User: A lysine near the end of a helix, met by all three VH loops, marks this site on a bacterial acyl carrier protein. The binder is an antibody Fv.

Target: MTRDEIIAGVNEILIEGFEVEPGVLKPEADLREDLELDSLDAVDLVVALEKKFKFRIQEPDARAMKKLGDIYDYIEKRPGGRKEEKSE

Starting design: VH: QVQLQQSGTELKKPGASVKISCKATGYTFTVHAIEWIKQRPGHGLEWIGEIYPGFGRTNYNENFKGKATFTANTSSNTVYMQLSSLTSEDSAVYYCARESVFIPFAYWGQGTLVTVSA VL: DIVMTQSQKFMSTSVGDRVSVTCKASQNVYRFLAWYQEKPGQSPKTLIYSVSRRHSGVPDRFTGSASGTDFTLTITNVQSEDLAEYFCQQDESFTYTFGGGTKLEIK

A model of the two together, with the target as the first chain:
Amino acid sequence: MTRDEIIAGVNEILIEGFEVEPGVLKPEADLREDLELDSLDAVDLVVALEKKFKFRIQEPDARAMKKLGDIYDYIEKRPGGRKEEKSE
Amino acid sequence: QVQLQQSGTELKKPGASVKISCKATGYTFTVHAIEWIKQRPGHGLEWIGEIYPGFGRTNYNENFKGKATFTANTSSNTVYMQLSSLTSEDSAVYYCARESVFIPFAYWGQGTLVTVSA
Amino acid sequence: DIVMTQSQKFMSTSVGDRVSVTCKASQNVYRFLAWYQEKPGQSPKTLIYSVSRRHSGVPDRFTGSASGTDFTLTITNVQSEDLAEYFCQQDESFTYTFGGGTKLEIK
Repeated sequence: MTRDEIIAGVNEILIEGFEVEPGVLKPEADLREDLELDSLDAVDLVVALEKKFKFRIQEPDARAMKKLGDIYDYIEKRPGGRKEEKSE
Repeated sequence: QVQLQQSGTELKKPGASVKISCKATGYTFTVHAIEWIKQRPGHGLEWIGEIYPGFGRTNYNENFKGKATFTANTSSNTVYMQLSSLTSEDSAVYYCARESVFIPFAYWGQGTLVTVSA
Repeated sequence: DIVMTQSQKFMSTSVGDRVSVTCKASQNVYRFLAWYQEKPGQSPKTLIYSVSRRHSGVPDRFTGSASGTDFTLTITNVQSEDLAEYFCQQDESFTYTFGGGTKLEIK
């Protein structure tokens, strides 16, 4: 899965599921301040990401994601995402 | 509007294979999964698996690994399911469905009847 | 796999009645529960998602509820067009599973 595919999938969740305007979807966008996602949205967003990308997100990791780019990076580093080979 | 158009009825002999198509219109083909569902009379609905056409990822129900194979053609907005080594237990109606955020099977195709008989 | 059990395979009712279709999950599925309607000769369609949310175009007489792992689809003021088979389905796990179905007959 390429980074562009991850971006497209994540952005579709935000547009369709959370009514975020496409124009604000930039890696530097703050999830709370720029995308205007509240704490209920955060819970729903984690669920939507888990279902689309078929993995579980641990609570500490969810709390660490502050910007849209953090989501892209997190998914890209997952097993079955974009391959990042350090020792393998 | 989202529409899923499936290929027509298939009559097959045991041991053959069959390939069912599902053509998707009305949305961005690459950003939603297409789910496949089997329905036999008296057996209800069984989820076979899914394909994300954009990244080509497939997930199969364990019961269908080795039986079903999903592919996609992004130039024609079409997904395919191939069923191998057909037996009478594969005689069923097969549906494709598109997922939506929070709705696992939001839009359904019309179904494809597969009949396997000697 | 998470087993979804619909213990009533057949139910019979009359126009104007209230009927409840039940579904039990073998483990907690939280809000990841949907209901589908399959009318004779038609494809299934989504009625309810996330336990209690109606899909677009679904009449208010269809409601969903939960108590722990017990889920209920309630149909009030039953209409003749409600003749169908009703399925619950969970998507808490990555292997989606359906209940066995409940056929509703209208007299």

How do they meet?

Reply: That lysine, target Lys52, contacts VH Val31, Tyr52 and Glu99. VH also covers an acidic helix, while VL sits around target Lys51 to Arg56. Numbering is sequential along each chain. Every structure and outcome here is a computed prediction, with no laboratory measurement behind it.

User: What does VH Val101→Leu do in CDR-H3?

Reply: Predicted binding is reduced. Valine fits against target Ile13, Glu16 and Gly17, whereas the leucine candidate cannot be placed reliably. The longer side chain may lack room. The start remains the reference.

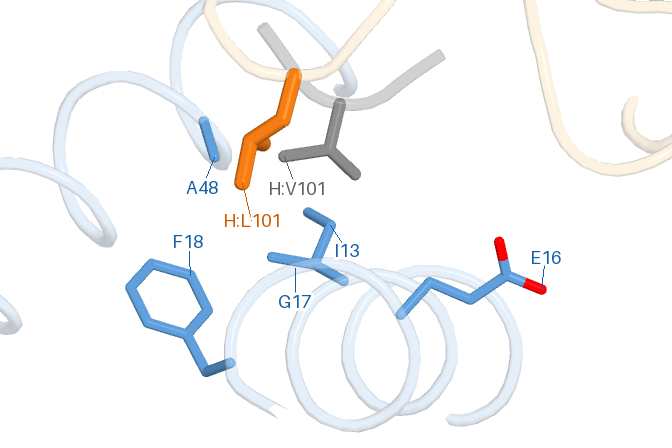
VH Val101→Leu, with the old side chain gray, the new one orange, and target residues including Ile13, Glu16 and Gly17 blue. Dashes in these pictures mark polar contacts in a single prediction; only those that persist from model to model count as bonds in the text.

User: And VH Phe55→Asn with VH Phe102→Tyr?

Reply: Predicted affinity is far lower. In the reference, VH Phe55 touches target Met1, Glu5 and Phe53, and VH Phe102 touches target Phe18 and Asp44. The candidate's geometry is uncertain. Added polarity may spoil this packing, but neither change can be singled out.

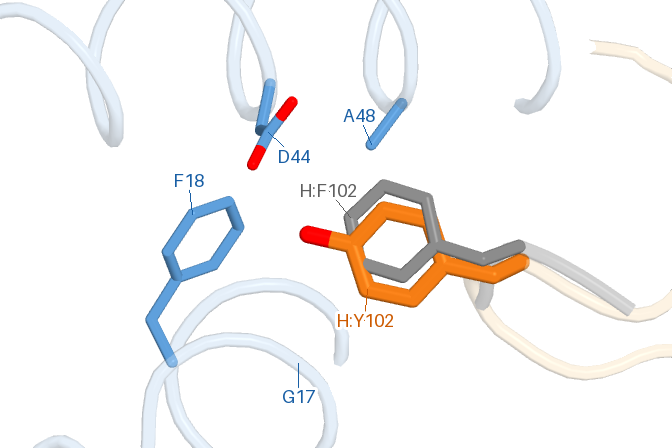
VH Phe102→Tyr near target Phe18 and Asp44.

User: What about VL Phe94→Val in CDR-L3?

Reply: The modelled interaction gets weaker. The ring lies along target Lys54, Phe55 and Arg56, a stretch valine is probably too small to cover, though there is no dependable structure to confirm it.

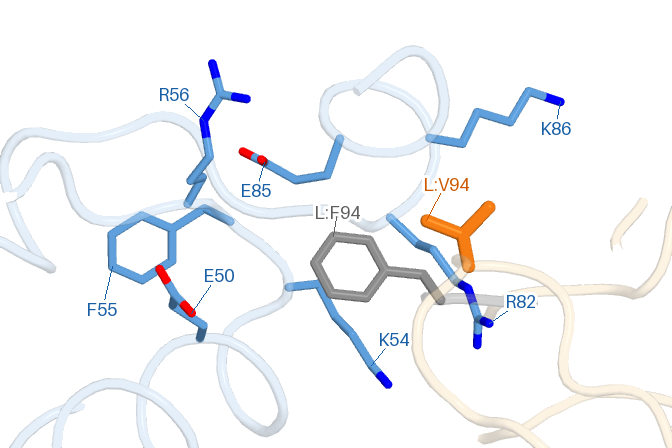
VL Phe94→Val near target Lys54, Phe55 and Arg56.

User: VH Arg98→Pro, at the base of CDR-H3?

Reply: Predicted affinity decreases. Proline cannot reproduce arginine's salt bridge to target Glu16 and might also distort the loop. Its own contacts are unresolved.

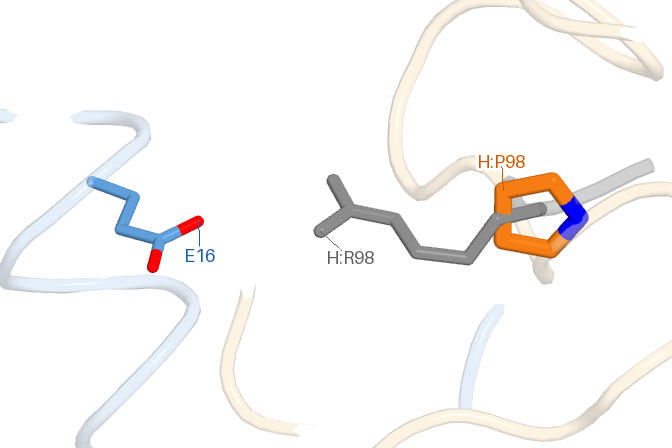
VH Arg98→Pro beside target Glu16.

User: How does VH Val101→Thr fare?

Reply: Predicted binding is improved, and this candidate becomes the reference. Threonine gives up target Ile13, keeps Gly17, and hydrogen-bonds to Glu16 through both backbone and side chain. VH Tyr52 also gains a hydrogen bond to target Lys52. Unlike leucine, threonine is about valine's size, so it plausibly offers the acid a hydroxyl without crowding.

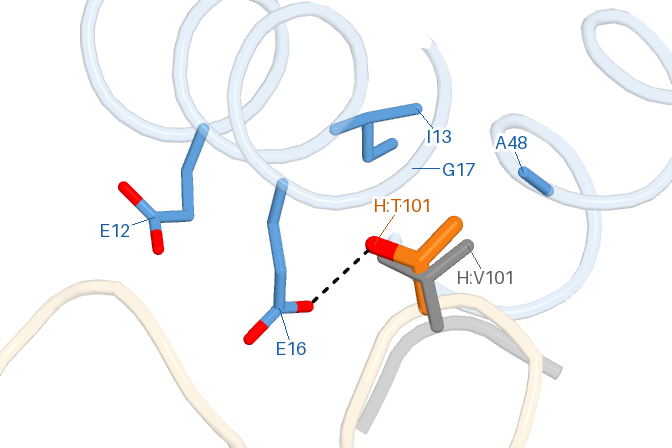
VH Val101→Thr near target Ile13, Glu16 and Gly17.

User: VH Val31→Phe together with VH Gly54→Tyr?

Reply: The predicted effect is negative. VH residue 31 keeps its contacts with target Glu12 and Lys52 but loses Ala8. Tyrosine rests against target Glu5, which glycine only grazed. Nearby, VH Tyr52 loses its new hydrogen bond and VH Phe55 leaves target Phe53, suggesting that one or both added rings displace their neighbours.

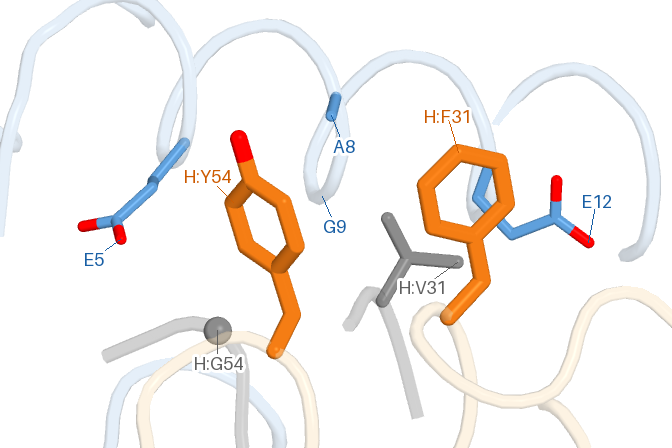
VH Val31→Phe and Gly54→Tyr near target Glu5, Ala8 and Glu12.

User: What happens with VH His32→Ser in CDR-H1?

Reply: The modelled interaction gets much weaker. Histidine both leans on and hydrogen-bonds to target Glu12, while serine holds no lasting contact. Target Lys52 also loses its hydrogen bond with VH Tyr52 and its salt bridge with VH Glu99, so histidine seems to support a wider polar network.

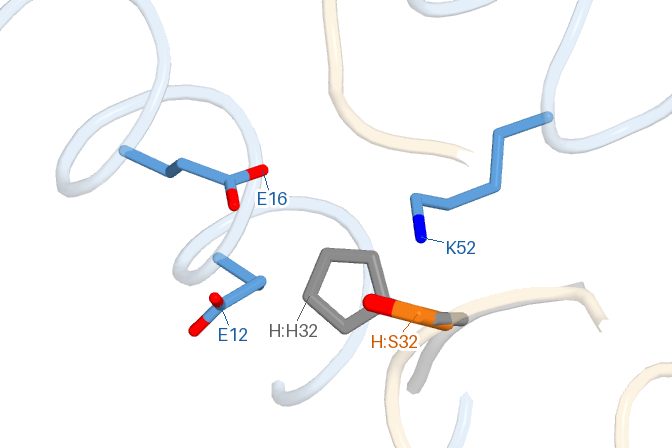
VH His32→Ser near target Glu12, Glu16 and Lys52.

User: And VL His55→Asp in CDR-L2?

Reply: Predicted affinity increases, making this the reference. Neither residue engages the target consistently, and VH Tyr52 loses its hydrogen bond to target Lys52, so the contacts do not explain the gain.

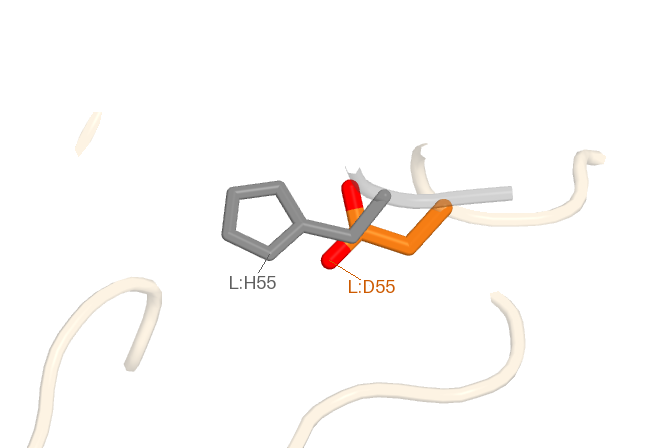
VL His55→Asp, with no target residue close enough to draw.

User: VH Gly54→Tyr with VH Arg57→Ser, both in CDR-H2?

Reply: Predicted binding is greatly reduced. Tyrosine again presses on target Glu5, and VL Phe94 loses target Glu50 and Phe55. VH Arg57, initially bonded to the target backbone, has no stable partner in this reference, and serine finds none. This candidate cannot separate the two effects.

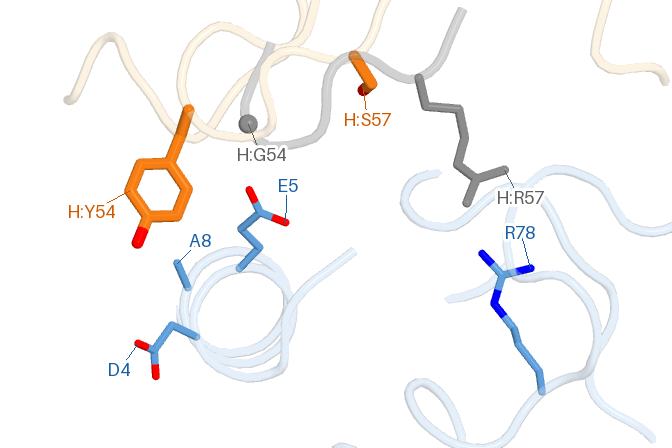
VH Gly54→Tyr and Arg57→Ser with target Glu5, Ala8 and Arg78.

User: What about VH Val31→Met?

Reply: Predicted affinity is lower. Methionine keeps valine's contacts with target Ala8, Glu12 and Lys52. VH Phe55 even gains contact with target Lys52, and VL Glu92 a salt bridge to target Arg56, leaving the decline unexplained.

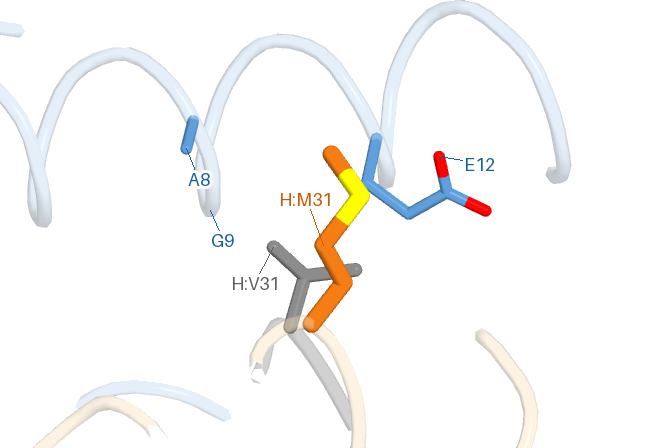
VH Val31→Met near target Ala8, Gly9 and Glu12.

User: And VH Gly54→Tyr alone?

Reply: The predicted effect is strongly negative. Tyrosine covers target Glu5 and Ala8, but VH Tyr52 loses its packing against target Lys52, VH Phe55 against target Phe53, and VL Phe94 against target Glu50. New salt bridges, from VL Arg53 to target Asp44 and VL Glu92 to target Arg56, do not compensate. Glycine probably lets the loop sit close to the helix.

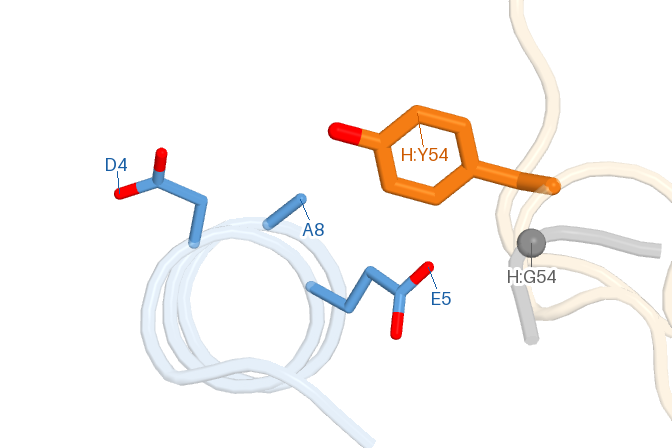
VH Gly54→Tyr near target Asp4, Glu5 and Ala8.

User: What does VH Phe55→Tyr do?

Reply: Predicted affinity decreases sharply. The ring keeps target Met1 and Glu5 but loses Phe53. VH Arg57 picks up target Phe53's backbone and Lys54, while VL Phe94 loses target Glu50. A hydroxyl appears ill-suited to this largely nonpolar patch.

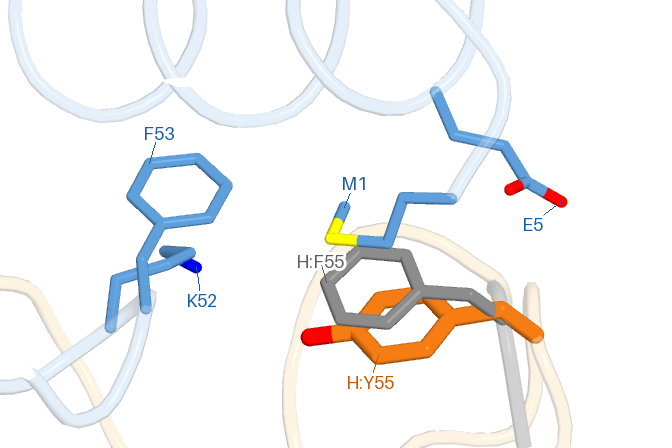
VH Phe55→Tyr near target Met1, Glu5 and Phe53.

User: VH Arg57→Ser with VL Arg31→Lys?

Reply: The modelled interaction gets stronger, and both changes enter the reference. VH residue 57 has no persistent contact before or after, and in CDR-L1 lysine drops arginine's salt bridge to target Asp44. The contacts offer no reason for the gain, and either change could be responsible.

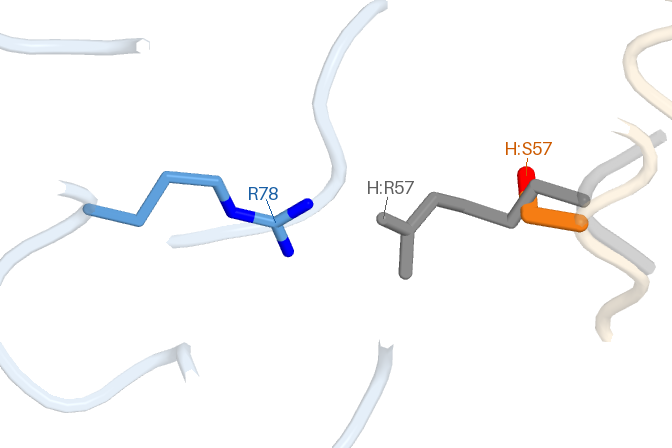
VH Arg57→Ser with target Arg78.

User: How about VL Asp91→Tyr in CDR-L3?

Reply: Predicted binding is reduced. The backbone hydrogen bond to target Lys51 survives, VH Tyr52 gains one to target Lys52's backbone, and VL Glu92 pairs with target Arg56. None of that explains the loss, though removing a negative charge beside target Lys51 may matter.

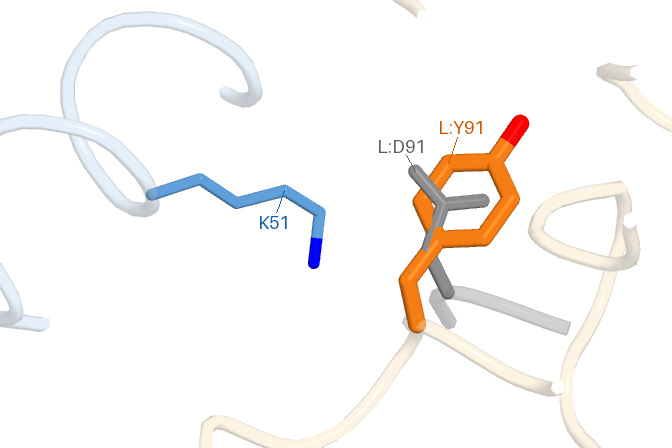
VL Asp91→Tyr beside target Lys51.

User: And VH Glu50→Ile with VL Phe94→Leu?

Reply: Predicted affinity is much lower. In the reference, VH Glu50 forms a salt bridge with target Lys54, and VL Phe94 spans target Glu50, Lys51 and Lys54 to Arg56. No trustworthy arrangement emerges for the candidate. Losing the charge, the ring or both could be the cause.

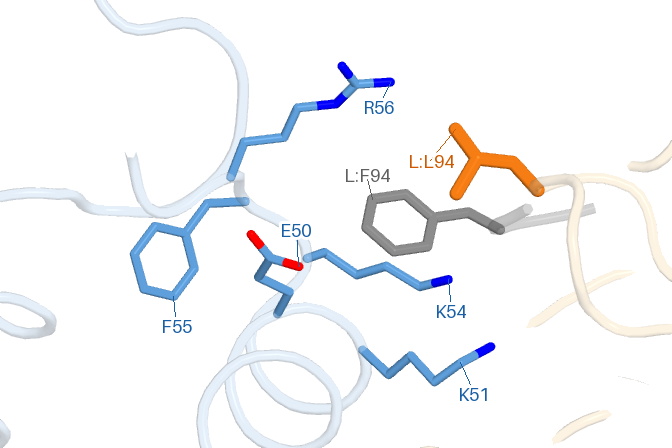
VL Phe94→Leu near target Glu50, Lys51, Lys54, Phe55 and Arg56.

User: Which design is best overall?

Reply: The one carrying VH Val101→Thr, VH Arg57→Ser, VL Arg31→Lys and VL His55→Asp. Its predicted binding is greatly improved over the start, and its interface is modelled with confidence.

Final design: VH: QVQLQQSGTELKKPGASVKISCKATGYTFTVHAIEWIKQRPGHGLEWIGEIYPGFGSTNYNENFKGKATFTANTSSNTVYMQLSSLTSEDSAVYYCARESTFIPFAYWGQGTLVTVSA VL: DIVMTQSQKFMSTSVGDRVSVTCKASQNVYKFLAWYQEKPGQSPKTLIYSVSRRDSGVPDRFTGSASGTDFTLTITNVQSEDLAEYFCQQDESFTYTFGGGTKLEIK

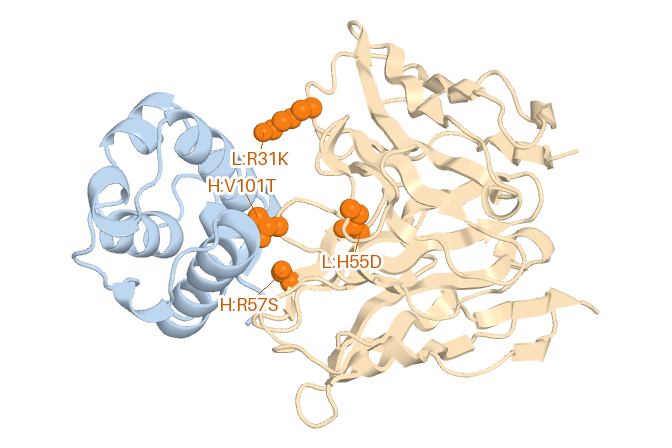
The whole final complex, with the target pale blue, the binder pale orange and the changed side chains as orange spheres.

User: What does this target want from a binder?

Reply: The predictions favor polar partners for its acidic helix: VH His32 for target Glu12, and VH Arg98 plus a compact hydroxyl at VH Thr101 for target Glu16. They also favor keeping acids by its lysines, with VH Glu99 at target Lys52, VH Glu50 at Lys54 and VL Asp91 near Lys51.

Phenylalanines at VH 55 and VL 94 appear to carry the packing, with less direct evidence for VH 102. Avoid extra bulk at VH 31, 54 and 101, a hydroxyl on the VH 55 ring, and a smaller side chain at VL 94. Added salt bridges alone do not ensure higher predicted affinity.